# Shaping a minibinder against a SAM domain-containing protein

The binder covers a mostly helical surface on a SAM domain-containing protein from Metastrongylidae. Leucine and valine side chains lie beside serines and glutamines there, with loops and charged residues around the border. The sequence shown may be one domain of the protein.

Target sequence: MKVCENFYSSTSDPCKICVPVNDLSLEQVVVLSQPMKQWTIEKVASELKKILDPVIVTKFVEQQIDGRSLGLLTTDLLMTHMGLALGPALKVVDFVQSMRKLQESQQASVGAGEARVP

Starting binder, 94 residues: SMVARKREMIRKEFEKLFKMIEEIREEIRKRASGEAKEDFMESVELKRAALIIIFRKVERFSDEKFEEQEETIKMVLKEIGSEKEELLKKVLAQ

Folding the sequences together gives this model.
């Protein structure tokens, strides 16, 4: 999953333009419809399985990491209390930050009160 | 045509879901306060944004793409509808 700030760019496409939410599949857009801090333990595990070894993901279930807890984890907590190696720990922190930015970008792309359905 | 009828049925589902979103927003304003209100509002606004984006994508589909994606569209709208019903339950419990 790629997160960028949405820039208007007058240069060629790839360098300054974030991958916008319009490039996401219908299913991926649905994932963003629920605030990460409200994810259940099961939802957290389901999303982390996309980026981490299943053995590592079981540690999150065992520690009862829900979305609110996930957002509070630091590299130190992940390594010290959950025994993750540095690589996986960095992936989790990066994932959390990426999800926050993508949810913000999704809301920004539609604006309040914009786009009516008949 | 069959595709045109199916697309119109899907548009009616979107309309129903957008109306439900507005009902949830009103119930949040009436019933919730403080941090709970902020959390509920964040949730409903993300669901609204998702619906708008999905609607725009589906409206831009050719008829061939729509037929290819029809079951995915139905599944996605059902999932969002269920999430909205759960949110509404929490708001009404306020």
């Amino acid at each position: 999953m790629k997160v960028c700030e949405n820039f208007y760019s007058s240069t060629s496409d790839p360098c300054k333009i974030c991958v916008p939410v319009n490039d996401l599949s219908l299913e991926q857009v649905v994932v963003l419809s629920q605030p990460m801090k409200q994810w259940t333990i099961e939802k957290v595990a389901s999303e982390l399985k996309k980026i981490l070894d299943p053995v590592i993901v079981t540690k999150f279930v065992e520690q009862q990491i829900d979305g609110r807890s996930l957002g509070l984890l630091t590299t130190d907590l992940l390594m010290t209390h959950m025994g993750l190696a540095l690589g996986p720990a960095l992936k989790v922190v990066d994932f959390v930050q990426s999800m926050r930015k993508l949810q913000e970008s999704q809301q920004a792309s539609v604006g309040a009160g914009e786009a009516r359905v008949p | 045509s069959m595709v045109a009828r199916k697309r119109e049925m899907i548009r009616k589902e979107f309309e129903k879901l957008f109306k439900m979103i507005e009902e949830i927003r009103e119930e949040i304003r009436k019933r919730a306060s403080g941090e709970a209100k902020e959390d509920f509002m964040e949730s409903v606004e993300l669901k609204r944004a998702a619906l708008i984006i999905i609607f725009r994508k589906v409206e831009r589909f050719s008829d061939e793409k729509f037929e290819e994606q029809e079951e995915t569209i139905k599944m996605v709208l059902k999932e969002i509808g269920s999430e909205k019903e759960e949110l509404l339950k929490k708001v009404l419990a306020q």

Every structure and binding outcome described here is a computational prediction, with no measurement behind it. Each step modifies the parent sequence, meaning the best design so far, and is compared with it. Residues belong to the binder unless marked as the target's.

## Helix 2 and its flanks

Step 1 substitutes L to F at position 46 in helix 2, which is expected to enhance affinity. Both side chains rest against target S33, P35, Q103 and Q107, so the larger ring may simply fill this site better. Elsewhere, E83 gains a hydrogen bond to target Q34, while D39 loses its salt bridge to target K37 and S43 leaves target P35. F46 joins the parent sequence.

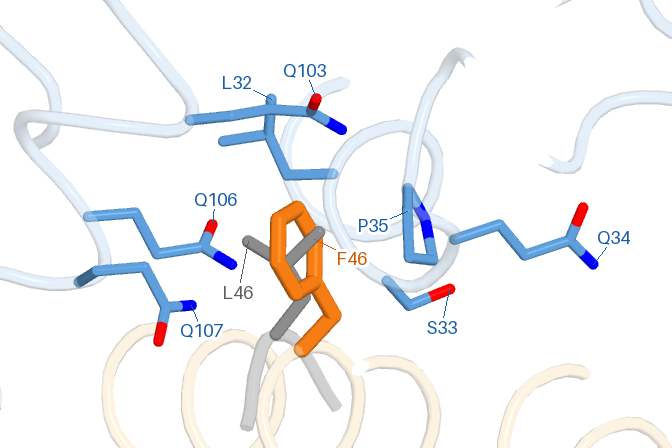
L to F at position 46 amid target S33, P35, Q103 and Q107, with the old side chain gray, the new one orange and target residues blue. The close-ups each come from a single predicted structure, whose polar contacts are dashed; some don't hold up in repeat predictions, and the text doesn't count them.

Step 2, I to M at position 53 in helix 2, is predicted to be neutral. Methionine keeps isoleucine's contacts with target V21, V29 and Q106 but misses target V110, apparently at little cost. I53 stays.

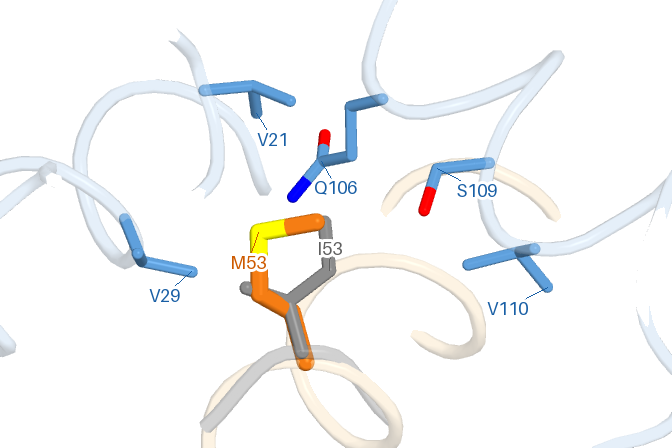
I to M at position 53, with target V21, V29, Q106 and V110.

In step 3, K to E at position 19 in helix 1 leaves predicted affinity about the same. Neither residue holds a lasting contact with the target, which may be why charge reversal is tolerated, although E83 loses its bond to target Q34. K19 is retained.

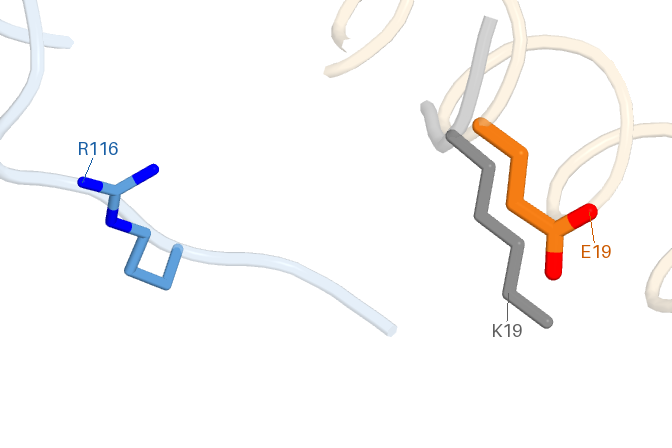
K to E at position 19, with target R116.

Step 4 tries E to D at position 83 in helix 3 and gives a comparable predicted binder. Glutamate hydrogen bonds to target S33 and Q34, whereas the shorter aspartate only grazes them. These bonds seem dispensable, perhaps because water can replace them. The parent sequence keeps E83.

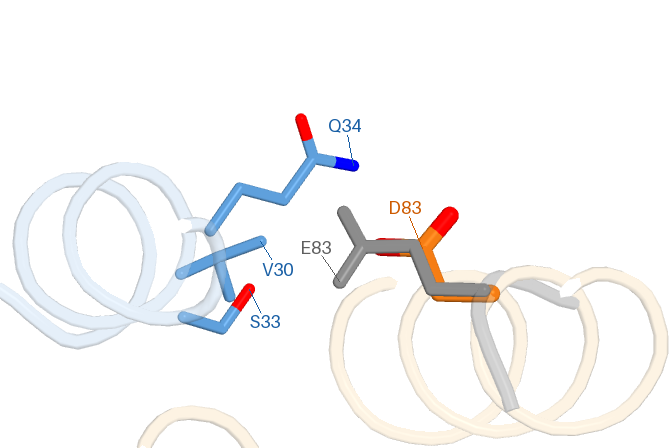
E to D at position 83, with target V30, S33 and Q34.

Step 5 combines K to W at position 19, E to W at position 22 and F to Q at position 46, and is expected to reduce affinity greatly. Positions 19 and 22, both in helix 1, remain without stable target contacts. Q46 still meets target S33, P35 and Q103 but loses target Q107, and E83 separates from target Q34. New backbone hydrogen bonds, from E45 to target Q107 and K47 to target S33, do not compensate. Losing the ring is a plausible cause, but the tryptophans may contribute. The set is discarded.

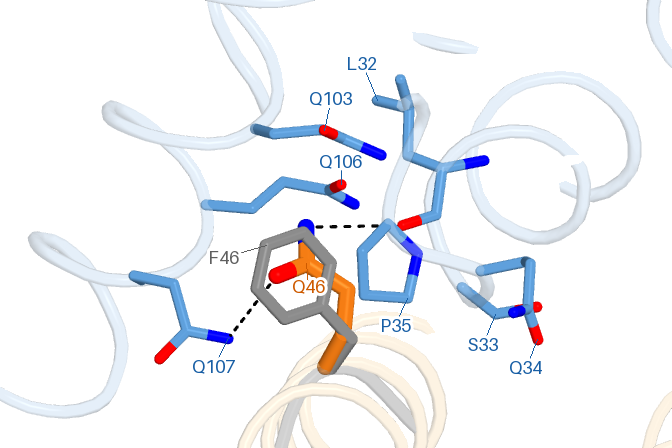
F to Q at position 46, with target S33, P35, Q103 and Q107.

Step 6, I to V at position 54 in helix 2, is predicted to be neutral. Isoleucine spans target L26 and V29, while the smaller valine reaches only the latter. Other binder residues also cover target L26, which may cushion the loss. I54 remains.

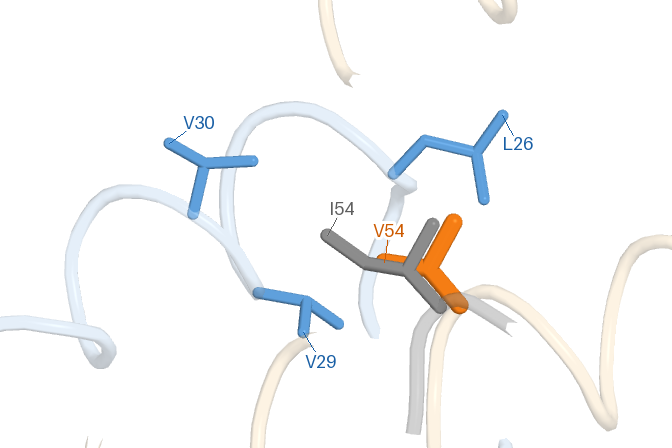
I to V at position 54, with target L26, V29 and V30.

With E to V at position 22, step 7 is expected to leave affinity essentially unchanged. Glutamate has no persistent target partner and valine merely brushes target R116, so the interface gains little. The substitution is not kept.

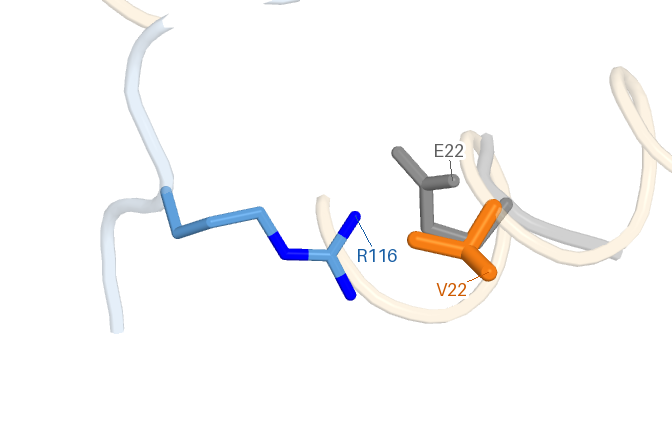
E to V at position 22, with target R116.

Step 8 makes three substitutions in helix 2: D to E at position 39, I to Y at position 54 and R to D at position 60. The result is a much poorer predicted binder. E39 keeps the backbone hydrogen bond to target Q38 and adds a salt bridge to target R68. Y54 still lies against target L26 and V29, and D60 gives up a faint contact with target N22.

Nearby, I53 loses target V29, K57 loses its bond to target N22, and T72 loses target E27. The bulky tyrosine may displace its neighbors, though its effect is not isolated. None of the three is adopted.

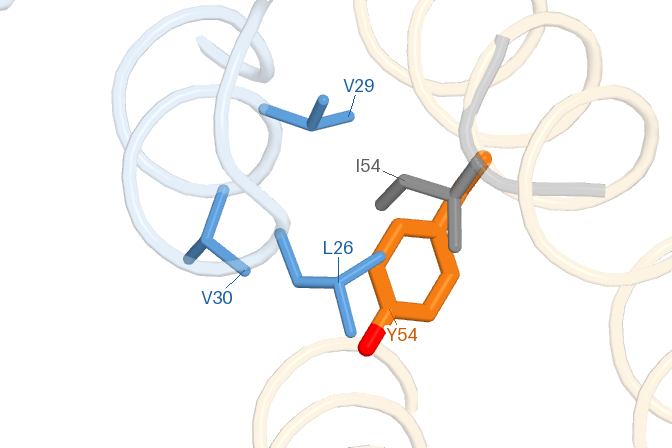
I to Y at position 54, with target L26, V29 and V30.

## The surface around target V29 and V30

Step 9, V to A at position 76 in helix 3, is predicted to be beneficial. Valine sits against target L26, E27 and V30, whereas alanine only skims target V30. The contacts alone do not explain the gain, although a smaller side chain might let the helix settle more comfortably. A76 is carried forward.

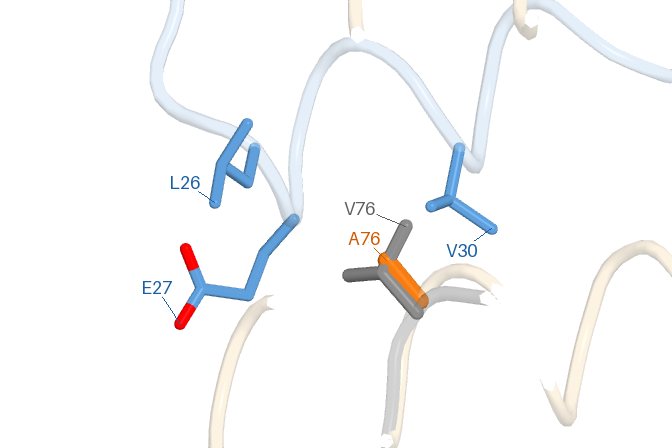
V to A at position 76, with target L26, E27 and V30.

Step 10 brings together A to S at position 50, I to T at position 53 and K to E at position 90, giving a better predicted binder. Where alanine simply touches target S33, S50 also meets target V29 and hydrogen bonds to the backbone of both, as well as to target Q106. T53 gives up target V21 and V110, keeps target V29 and forms its own hydrogen bond to target Q106. Position 90, in helix 3, has no stable target contact before or after.

Small hydroxyl-bearing side chains plausibly suit this closely packed, partly polar site, but no substitution can be credited alone. All three enter the parent sequence.

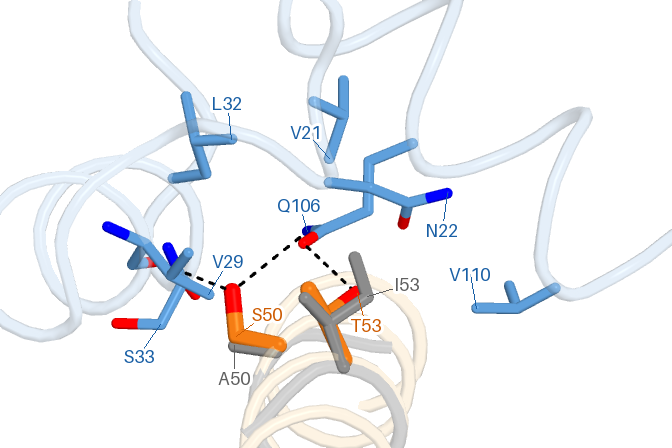
A to S at position 50 and I to T at position 53, with target V29, S33 and Q106.

## The patch around target Q107 and the interface rim

Step 11 substitutes E to K at position 45 in helix 2, with no appreciable change in predicted affinity. Lysine leans on target Q107, which glutamate hardly reaches, and K47 gains a backbone hydrogen bond with target S33. The added contacts seem to be worth little, and E45 stays.

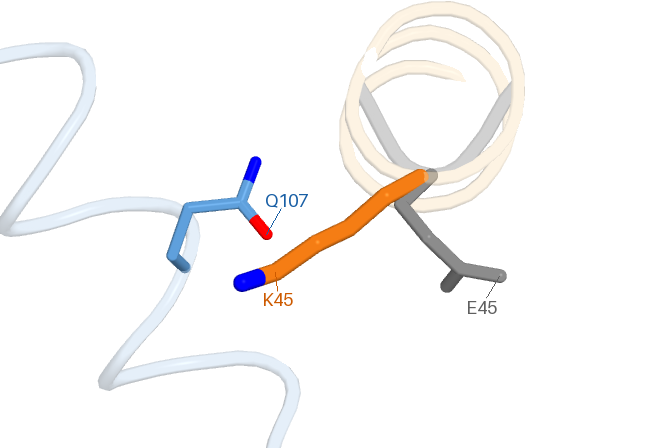
E to K at position 45, with target Q107.

Step 12 repeats E to K at position 45 alongside I to T at position 52 and E to I at position 79, and is predicted to be neutral. K45 again reaches target Q107. In helix 2, T52 keeps target V110 but loses target A115 and V117, while F55 picks up target V117, possibly compensating. In helix 3, I79 covers target V30 as glutamate does. The parent sequence is unchanged.

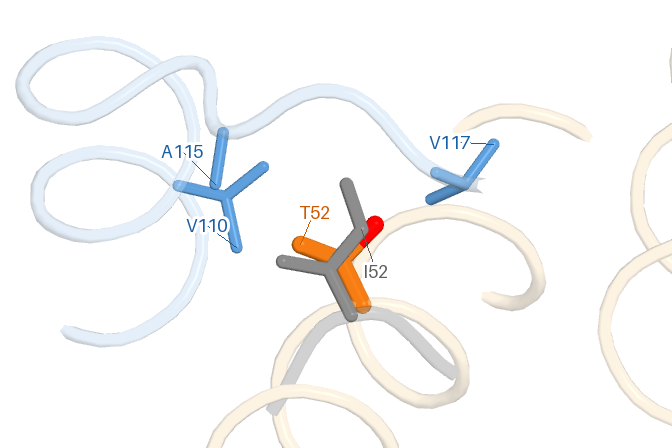
I to T at position 52, with target V110, A115 and V117.

Step 13, E to P at position 71 in helix 3, yields an equivalent predicted binder. Neither residue engages the target consistently. Proline often disrupts helices, yet no penalty is evident here. E71 is retained.

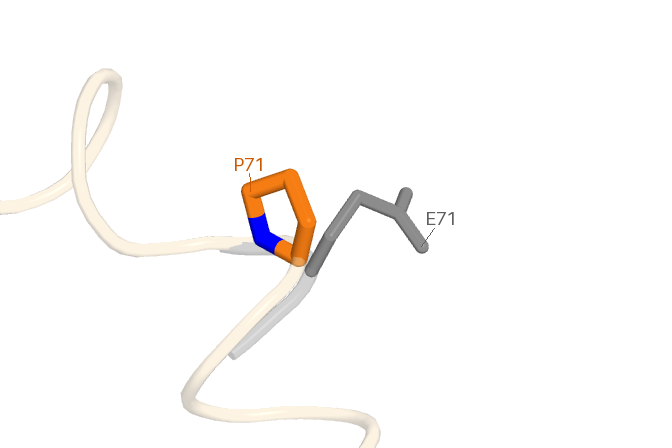
E to P at position 71, with no target residue near enough to show.

Step 14 combines A to N at position 49, K to F at position 57 and E to Y at position 79, and is predicted to be strongly deleterious. In helix 2, N49 keeps alanine's contact with target V110 and adds hydrogen bonds to target Q106 and Q107. Further along, F57 spreads over target V19 and V21 through L24, but its ring cannot replace lysine's hydrogen bonds to the backbone of target N22 and L24. Y79 keeps target V30 and adds target V29 and Q34.

The binder shifts on the target, separating D39 from target Q38 and E42 from target P35. Losing the lysine anchor may be responsible, though either other substitution could contribute. All are dropped.

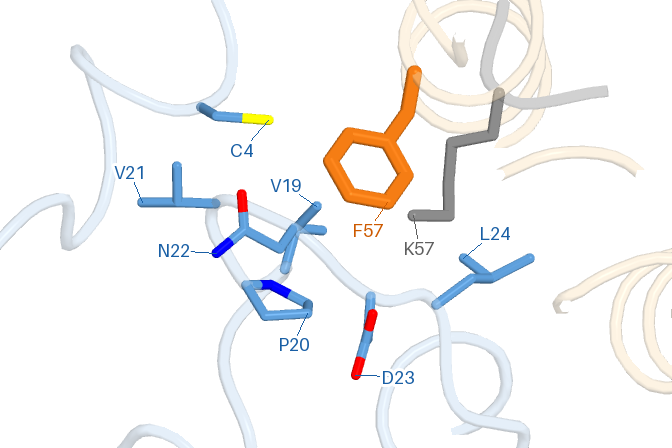
K to F at position 57, with target V19, V21, N22, D23 and L24.

In step 15, I to V at position 21 in helix 1 is expected to have little effect on affinity. Neither side chain has a stable target partner, and I52 loses target V117 without apparent cost. I21 remains.

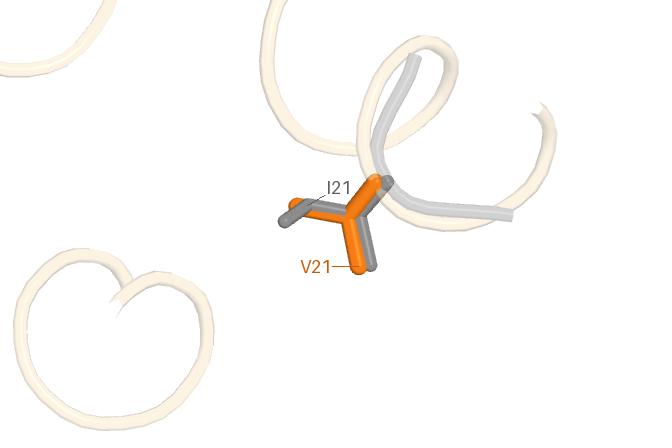
I to V at position 21, with no target residue close enough to draw.

Step 16 introduces F to L at position 18, A to R at position 49 and A to R at position 76, producing a far poorer predicted binder. In helix 1, L18 loses phenylalanine's contacts with target V117 and P118. R49 trades target Q106 for Q107, and R76 extends across target L26, E27 and V30. Meanwhile, S50 loses its packing against target V29 and its bonds to target S33 and Q106. The long arginines may wedge the surfaces apart, but the loss at position 18 could matter too. The parent sequence stands.

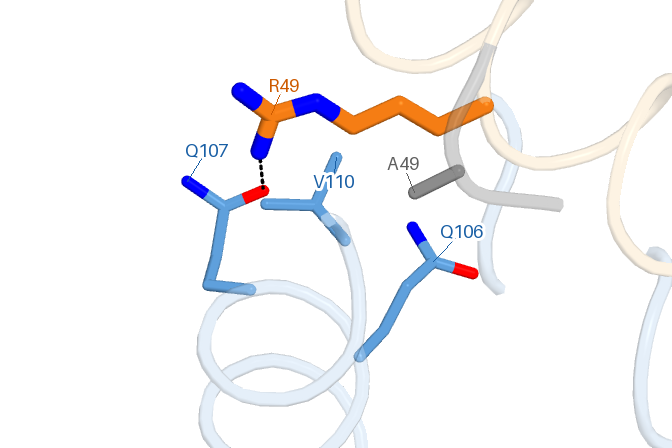
A to R at position 49, with target Q106, Q107 and V110.

Step 17, E to W at position 45, is expected to reduce affinity. Glutamate's glancing contact with target Q107 disappears, and tryptophan finds no lasting partner. So small a contact change does not readily explain the result. Since lysine is tolerated, this position may prefer a flexible polar side chain. E45 is kept.

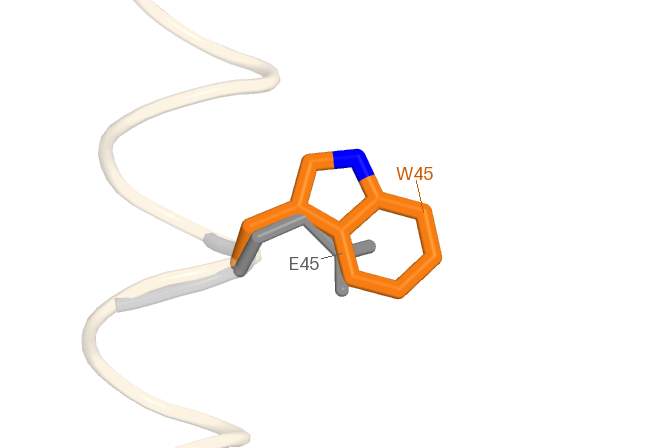
E to W at position 45, with no target residue near enough to appear.

## The assembled interface

The best design overall comes from step 10 and is a far better predicted binder than the start. It carries F46, S50, T53, A76 and E90, and its interface is modelled with confidence.

Final binder: SMVARKREMIRKEFEKLFKMIEEIREEIRKRASGEAKEDFMESVEFKRASLITIFRKVERFSDEKFEEQEETIKMALKEIGSEKEELLKEVLAQ

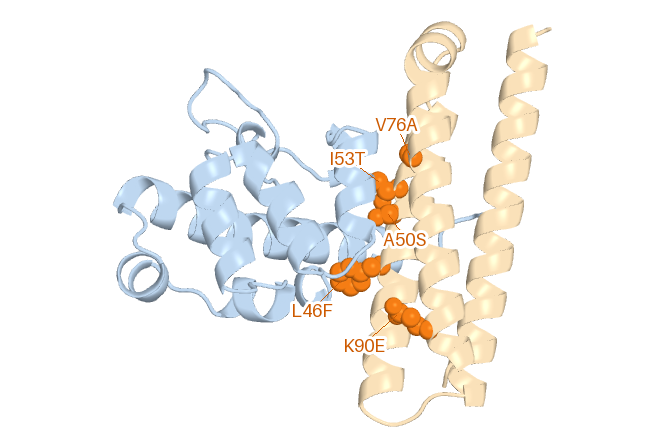
The final complex, with the target pale blue, the binder pale orange and side chains that differ from the start as orange spheres.

## What this target wants from a binder

The predictions favor an interface carried by helix 2, with phenylalanine at position 46 against target S33, P35, Q103 and Q107. They also favor small hydroxyl-bearing residues at positions 50 and 53, both bonded to target Q106, although these are only tested together and with E90. In helix 3, alanine is preferred to valine at position 76.

Around this center, the favored design keeps a small A49, a hydrogen bond donor in K57 facing the backbone of target N22 and L24, and an aromatic F18 against target V117 and P118. Support for these three comes from combined substitutions and is less direct. Position 54 accepts isoleucine or valine beside target V29, while the hydrogen bonds of E83 appear optional.

The predictions disfavor tryptophan at position 45, along with combinations that remove F46 or K57 or put larger side chains at positions 49, 54 or 76. Added contacts alone do not reliably raise predicted affinity, so a new side chain is best judged together with what its neighbors lose.